Side-chain recognition between a minibinder and a YubB domain

The target is a YubB ferredoxin-like domain-containing protein from Bacteroidales: MPNWAFTSYVVTGEKKEVCDLYEKMKSLEERDGSLVKNAFGRTWLGNLVTLLGGSWEKVFCRGWWSNLRKDCDDGALRFDTESAWAELKDVRQFLQSKYPSLNIYFQSEEPGMAIYETNDGDGEYFPERIKVDHREDGDEYFETWEEVYEHVTGITGVCVSSYGELCAATKAYNKEHPENCIYFNEFKTVEE

The starting binder has 63 residues: MDRRRYFFYRGRWYSAEELARLLLRNYPDFESADPEFAEAEALVAARFFIRHKRLPVELKEEE

Here is the predicted structure of the unmutated complex.
Amino acid sequence: MPNWAFTSYVVTGEKKEVCDLYEKMKSLEERDGSLVKNAFGRTWLGNLVTLLGGSWEKVFCRGWWSNLRKDCDDGALRFDTESAWAELKDVRQFLQSKYPSLNIYFQSEEPGMAIYETNDGDGEYFPERIKVDHREDGDEYFETWEEVYEHVTGITGVCVSSYGELCAATKAYNKEHPENCIYFNEFKTVEE
Amino acid sequence: MDRRRYFFYRGRWYSAEELARLLLRNYPDFESADPEFAEAEALVAARFFIRHKRLPVELKEEE
Repeated sequence: MPNWAFTSYVVTGEKKEVCDLYEKMKSLEERDGSLVKNAFGRTWLGNLVTLLGGSWEKVFCRGWWSNLRKDCDDGALRFDTESAWAELKDVRQFLQSKYPSLNIYFQSEEPGMAIYETNDGDGEYFPERIKVDHREDGDEYFETWEEVYEHVTGITGVCVSSYGELCAATKAYNKEHPENCIYFNEFKTVEE
Repeated sequence: MDRRRYFFYRGRWYSAEELARLLLRNYPDFESADPEFAEAEALVAARFFIRHKRLPVELKEEE
């Protein structure tokens, strides 16, 4: 089983191009069956590549999208993907070749290899850059380390006010709670 | 040798075909699809890793 990356996408650009991409993706969701015979169904990214005149054999697209929506206010197209191993850089580049006005922002997590990445360096679309996993409470996302310190103080009962104290408190907590550990990861800006 | 077509990993150069075979061997969920589809997908993945100089996976014992 591959490590699956979960990625959120925000697509901006010229209204005509954003709308056309949305309508193409929506048409594939609503189609009676998959455009291309595949193992993932209607929302396999290879169907989109093929619909737009590309070859899925030249574009890494092993994954599928969900939560497709277009925001009425800002006109941005949003969707999520689950994909094998990595965020779908090939698909982003392919879409930009077909729609030159598009800016495609992402935030992606692959916990198996601890890969947490974004291209949204300013945090315009993905301001929550820190993920805290706690098995009992589930996953939470934070904008600032100060918020993380408060959250972990609440879990551990140990005052945390710095990154060094965060590391120490989580290490001590995890030693005593091996079945209910706290993990945290920061999404790093990728250079492309 | 055109290094853009090869991936350097742990002292070895891998072609796309060699890397695809490693991917198929290490990730048997490729095999849940039609075998020809699975082989094609593995090759696409291998070329992706070569092209982007990124291996976001750990190759298991390959020797």

The site consists mostly of target loops, which present Trp44, Trp56, Phe60 and Trp85 beside charged residues such as Arg62 and Asp90. The binder lays its third helix, including residues 37 to 52, across this surface. All structures and changes in binding described here are computed, not measured. Each mutant is compared with the parent sequence, the best design so far.

For the mutant with lysine in place of Glu41 and alanine in place of Val44, predicted affinity falls sharply. In the parent's third helix, Glu41 forms a salt bridge with target Arg62, while Val44 rests on target Glu57 and Phe60. Lysine would put like charges together and alanine would offer less surface, but no reliable pose emerges to separate these effects.

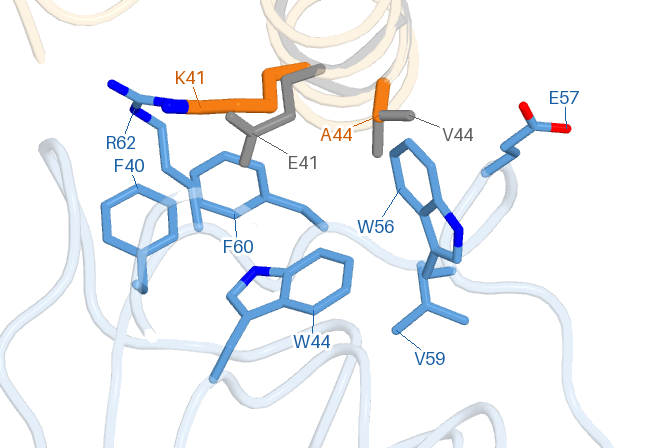
Binder Lys41 and Ala44 are laid onto the parent pose near target Phe60 and Arg62, with old side chains gray, new ones orange and target residues blue. These views use one predicted model apiece and draw its polar contacts as dashes; the discussion ignores those that don't recur across predictions.

Carrying aspartate in place of Glu41 and alanine in place of Phe48, the modelled complex appears far less stable, and its geometry is uncertain. Aspartate keeps the charge but shortens the reach toward target Arg62. Alanine removes a ring that lies against target Phe60, Ala86 and Asp90. Either change could be responsible.

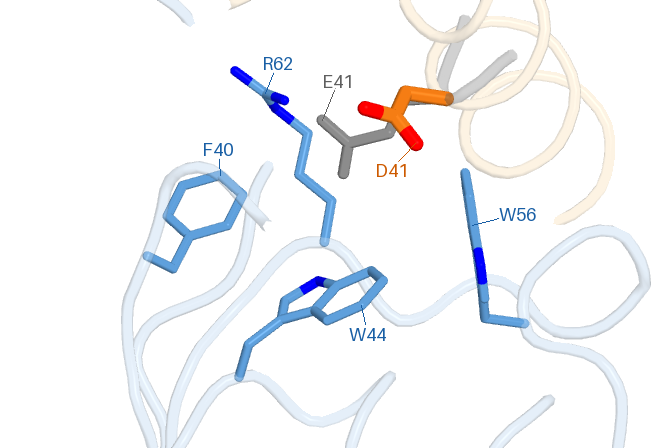
Aspartate in place of binder Glu41 is laid onto the parent pose near target Trp44 and Arg62.

A mutant with methionine in place of Leu23, glutamate in place of Asp29 and alanine in place of Glu41 is predicted to underperform the parent. Leu23, in the first helix, touches target Trp85; Asp29, in the second, touches target Pro2 and pairs with Arg62. Two mutations are conservative, whereas alanine deletes a salt bridge, but the mutant cannot be placed well enough to assign a cause.

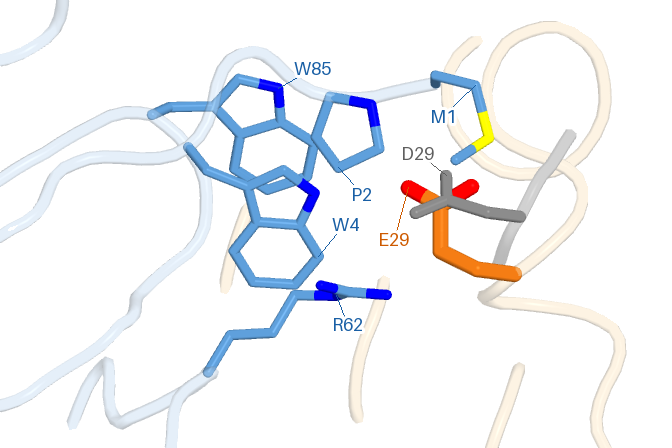
Glutamate in place of binder Asp29 is shown with target Pro2, Arg62 and Trp85.

If tryptophan is introduced in place of Asp29, glycine in place of Arg47 and glutamate in place of Pro56, the prediction is severe impairment, with no dependable pose. Tryptophan cannot keep the ion pair with target Arg62. Binder Arg47 only grazes target Glu57, but glycine may weaken the third helix, and glutamate puts charge where a loop proline lay against target Trp85.

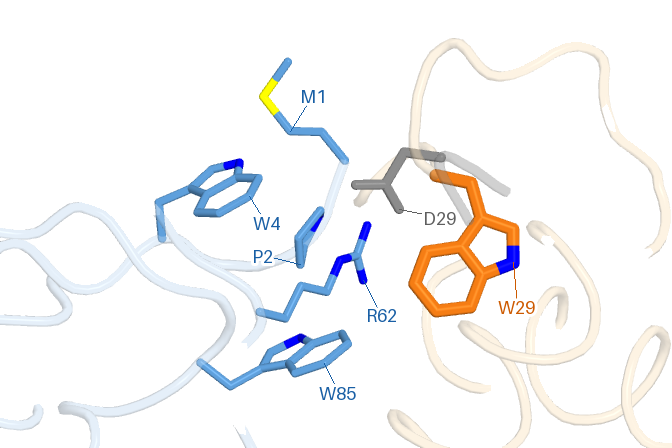
Tryptophan in place of binder Asp29 is shown with target Met1, Pro2 and Arg62.

Engineered into the parent, lysine in place of Ala45, tyrosine in place of Phe48 and arginine in place of Pro56 greatly loosen predicted binding. The original residues all meet aromatic rings of the target: Phe60 for the first two and Trp85 for the third. Two long cations and a hydroxyl may fit poorly there, although the new contacts are unresolved.

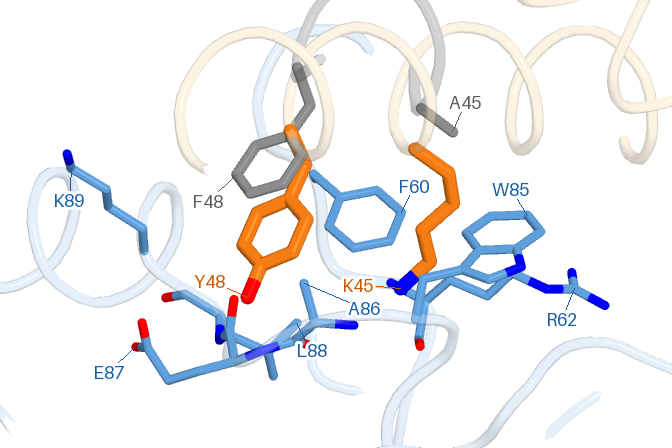
Binder Lys45 and Tyr48 are laid onto the parent pose near target Phe60, Trp85 and Ala86.

With phenylalanine in place of Asp29 and glutamine in place of Glu41, computed affinity falls. Both of the parent's carboxylate partners for target Arg62 disappear together. Glutamine can still form hydrogen bonds, but phenylalanine cannot. Without a trustworthy pose, neither mutation can be blamed individually.

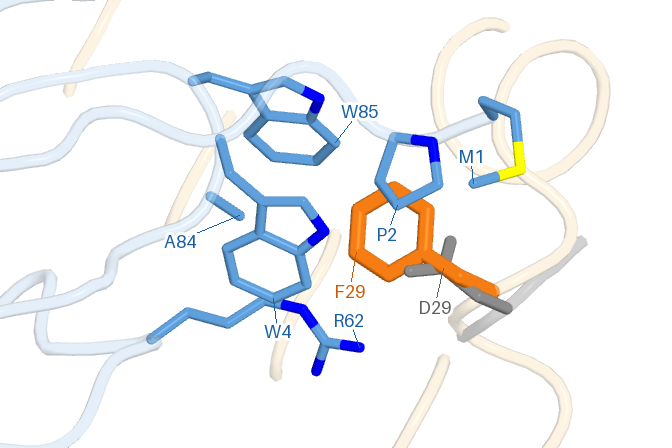
Phenylalanine in place of binder Asp29 is shown with target Pro2, Arg62 and Trp85.

Carrying arginine in place of Pro28, alanine in place of Phe37 and methionine in place of Arg47, the complex appears much less stable in the model and has no well-defined arrangement. Binder Pro28 and Arg47 merely brush the target, whereas Phe37 nestles against target Asn38, Trp44 and Trp56. Losing that ring is the likeliest cause, though it is not tested alone.

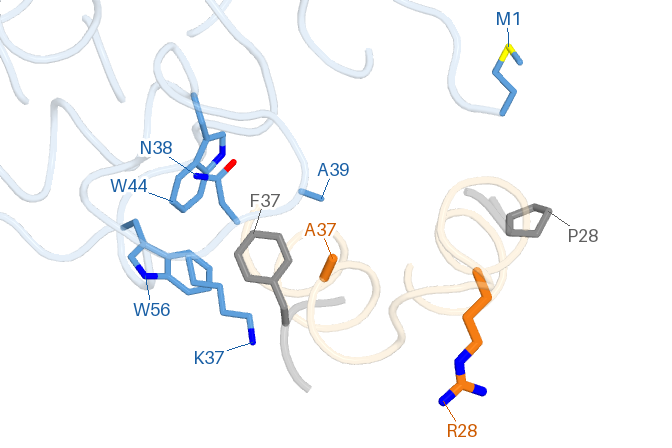
Binder Arg28 and Ala37 are laid onto the parent pose near target Met1, Trp44 and Trp56.

The mutant with glutamine in place of Leu23 and glutamate in place of Ala45 ranks below the parent in predicted binding. Nonpolar contacts with target Trp85 and Phe60 are handed to polar groups, which are costly to strip of water. This explanation remains an inference, since the mutant's placement is uncertain.

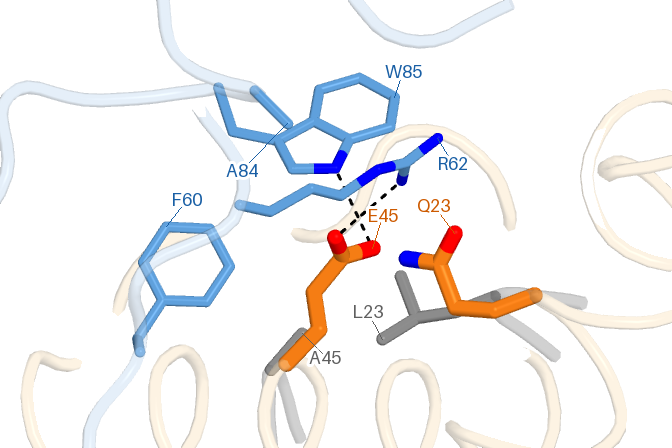
Binder Gln23 and Glu45 are shown with target Phe60 and Trp85.

If glutamate is introduced in place of Asp29 and proline in place of Val57, binding is expected to improve. Binder Glu29 still touches target Pro2 but gives up the salt bridge to Arg62. In the fourth helix, Pro57 keeps the contact with target Trp85 and adds Asn3. Binder Arg54 gains target Ala86, while binder Pro56 leaves Trp85. Proline may settle this segment favorably, but its effect is not isolated. Both mutations pass into the parent sequence.

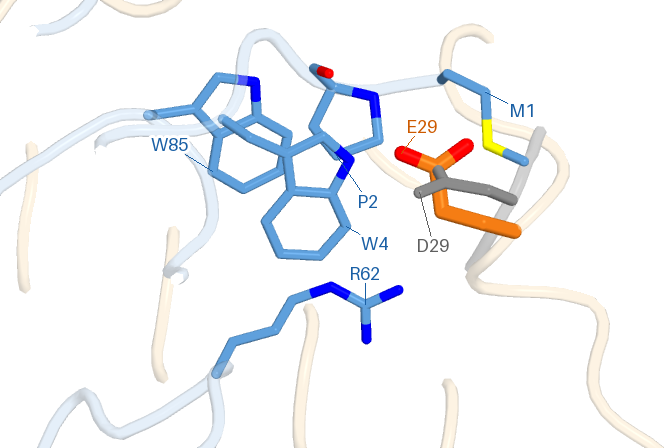
Glutamate in place of binder Asp29 is shown with target Pro2, Arg62 and Trp85.

Engineered into this parent, valine in place of Ala45 loosens predicted binding. Valine touches target Trp85 as well as Phe60, and binder Asp34 gains a salt bridge to target Lys37. However, binder Val44 loses target Phe60, and binder Phe48 and His52 lose their contacts with target Asp90. The branched side chain seems to shift the helix, suggesting that room here is limited.

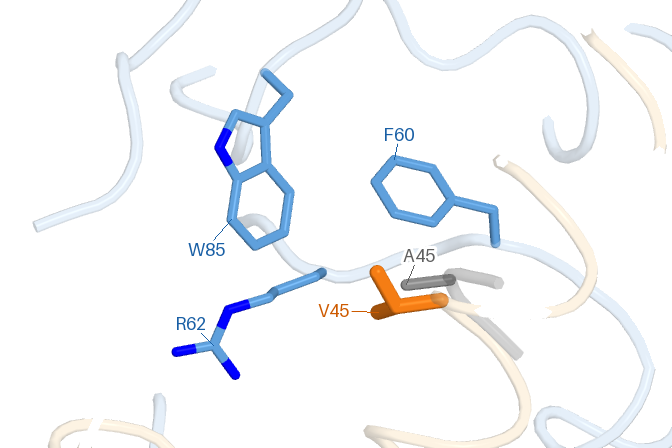
Valine in place of binder Ala45 is shown with target Phe60, Arg62 and Trp85.

For the mutant with aspartate in place of His52, predicted affinity drops. Histidine lies against target Lys89 and forms a hydrogen bond with Asp90; aspartate makes no lasting contact, plausibly because Asp90 repels it. Binder Ala45 and Phe48 also lose packing. New contacts from binder Asp34 and Phe37, to target Lys37 and Ala39 respectively, evidently do not compensate.

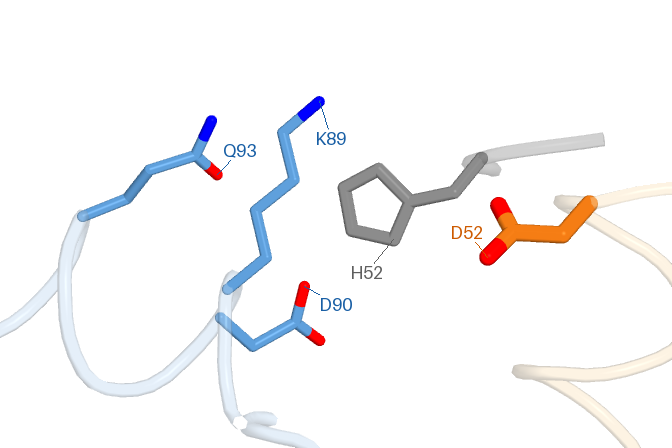
Aspartate in place of binder His52 is shown with target Lys89, Asp90 and Gln93.

Carrying glutamate in place of Ala33, the modelled complex appears more stable. This loop alanine has no persistent target contact, but glutamate reaches target Ala39 and forms a salt bridge with Arg62, probably making good the pairing given up at binder position 29. Binder Tyr27 also gains a hydrogen bond to target Trp85, and binder Phe37 spreads onto target Ala39 and Phe40. This mutant becomes the parent sequence.

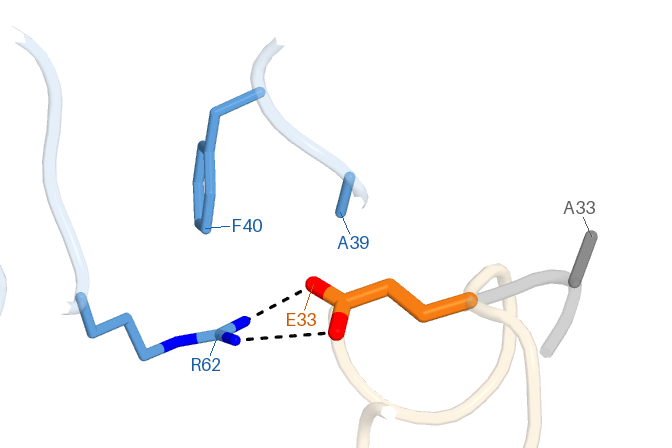
Glutamate in place of binder Ala33 is shown with target Ala39, Phe40 and Arg62, with the old binder laid onto the new pose.

A mutant with lysine in place of Glu29, tryptophan in place of Phe30 and isoleucine in place of Val44 is predicted to fall far short of the parent. Lysine brings positive charge near target Arg62. The other mutations enlarge side chains already in contact, Phe30 with target Arg62 and Trp85, and Val44 with target Glu57, Val59 and Phe60. Repulsion and crowding are both possible, but no credible pose distinguishes them.

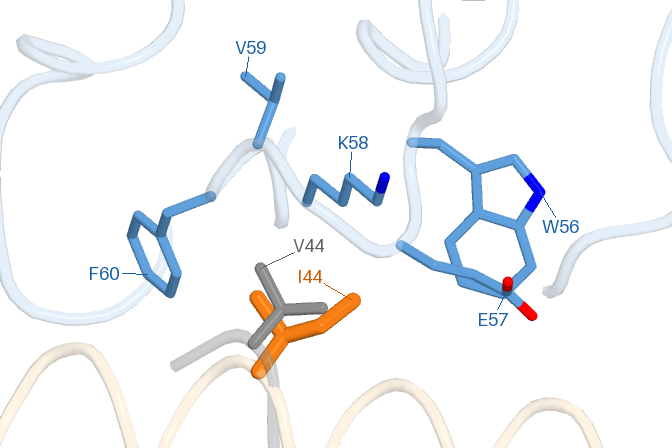
Isoleucine in place of binder Val44 is shown with target Glu57, Val59 and Phe60.

If arginine is introduced in place of Glu41, the computed verdict is strong impairment. Arginine keeps a contact with target Trp44 and adds Trp56, but the salt bridge and packing with Arg62 vanish. Binder Leu23 loses target Trp85, binder Phe37 loses target Asn38, and binder Glu29 trades target Pro2 for a hydrogen bond to the Met1 backbone. Like the earlier lysine mutant, this suggests that a cation is unwelcome beside Arg62.

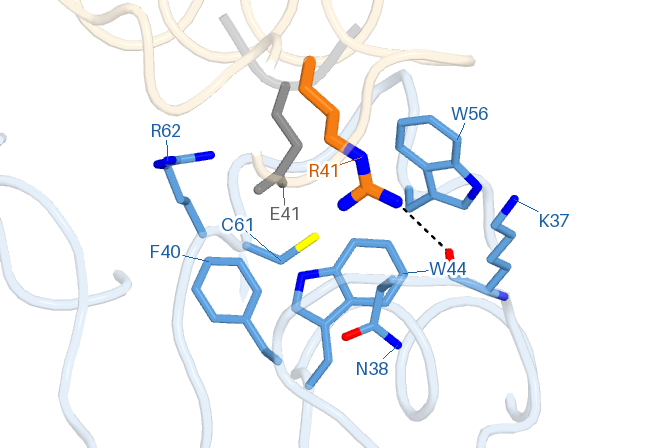
Arginine in place of binder Glu41 is shown with target Trp44, Trp56 and Arg62.

Engineered into the parent, leucine in place of Phe7, glutamine in place of Glu41 and serine in place of Val44 tighten predicted binding. Binder position 7, in a strand, has no steady target contact before or after. Gln41 exchanges the salt bridge to target Arg62 for a hydrogen bond, and Ser44 only skims the surface that valine covered. Binder Arg54 and Lys60 gain target Ile115 and Met113 respectively, while binder Glu29 loses target Pro2. The contacts do not single out a cause. Glutamine may be acceptable now because binder Glu33 supplies a charge that the earlier glutamine mutant lacked. All three mutations are kept.

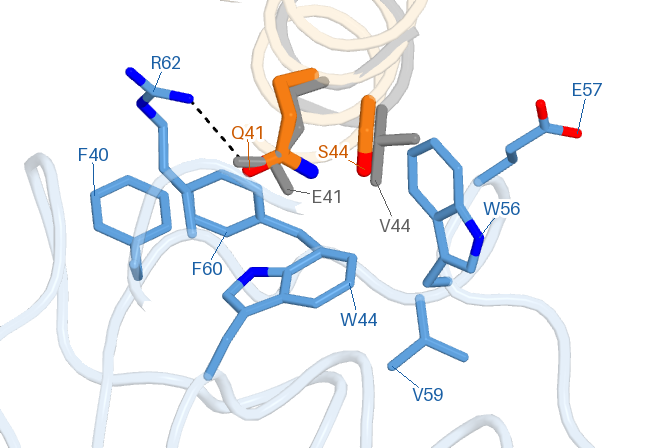
Binder Gln41 and Ser44 are shown with target Trp56, Phe60 and Arg62.

This mutant is the best design overall, with a confidently modelled interface and predicted binding far better than at the start: MDRRRYLFYRGRWYSAEELARLLLRNYPEFESEDPEFAEAQALSAARFFIRHKRLPPELKEEE

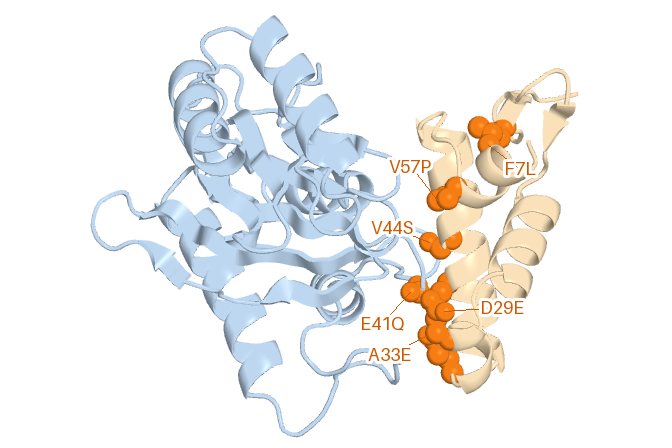
The final complex shows the target in pale blue and the binder in pale orange, with side chains that differ from the start as orange spheres.

For this target, the predictions favor nonpolar cover over its exposed rings. Binder Leu23, Tyr27, Phe30, Phe49 and Pro57 surround target Trp85, binder Phe37 meets target Trp44 and Trp56, and binder Phe48 meets target Phe60. Most of this packing is not tested residue by residue. Binder position 45 appears to need a small side chain such as alanine, while position 44 accepts serine in the final combination.

The favored polar arrangement gives target Arg62 a glutamate at binder position 33 and a glutamate or, with Glu33 present, a glutamine at position 41. It also keeps binder Arg51 and His52 against target Asp90, and binder Arg54 against target Glu117. The models argue against positive charge at binder position 41, added bulk at 45 and an acid at 52, and, less directly, against removing the rings at 37 and 48.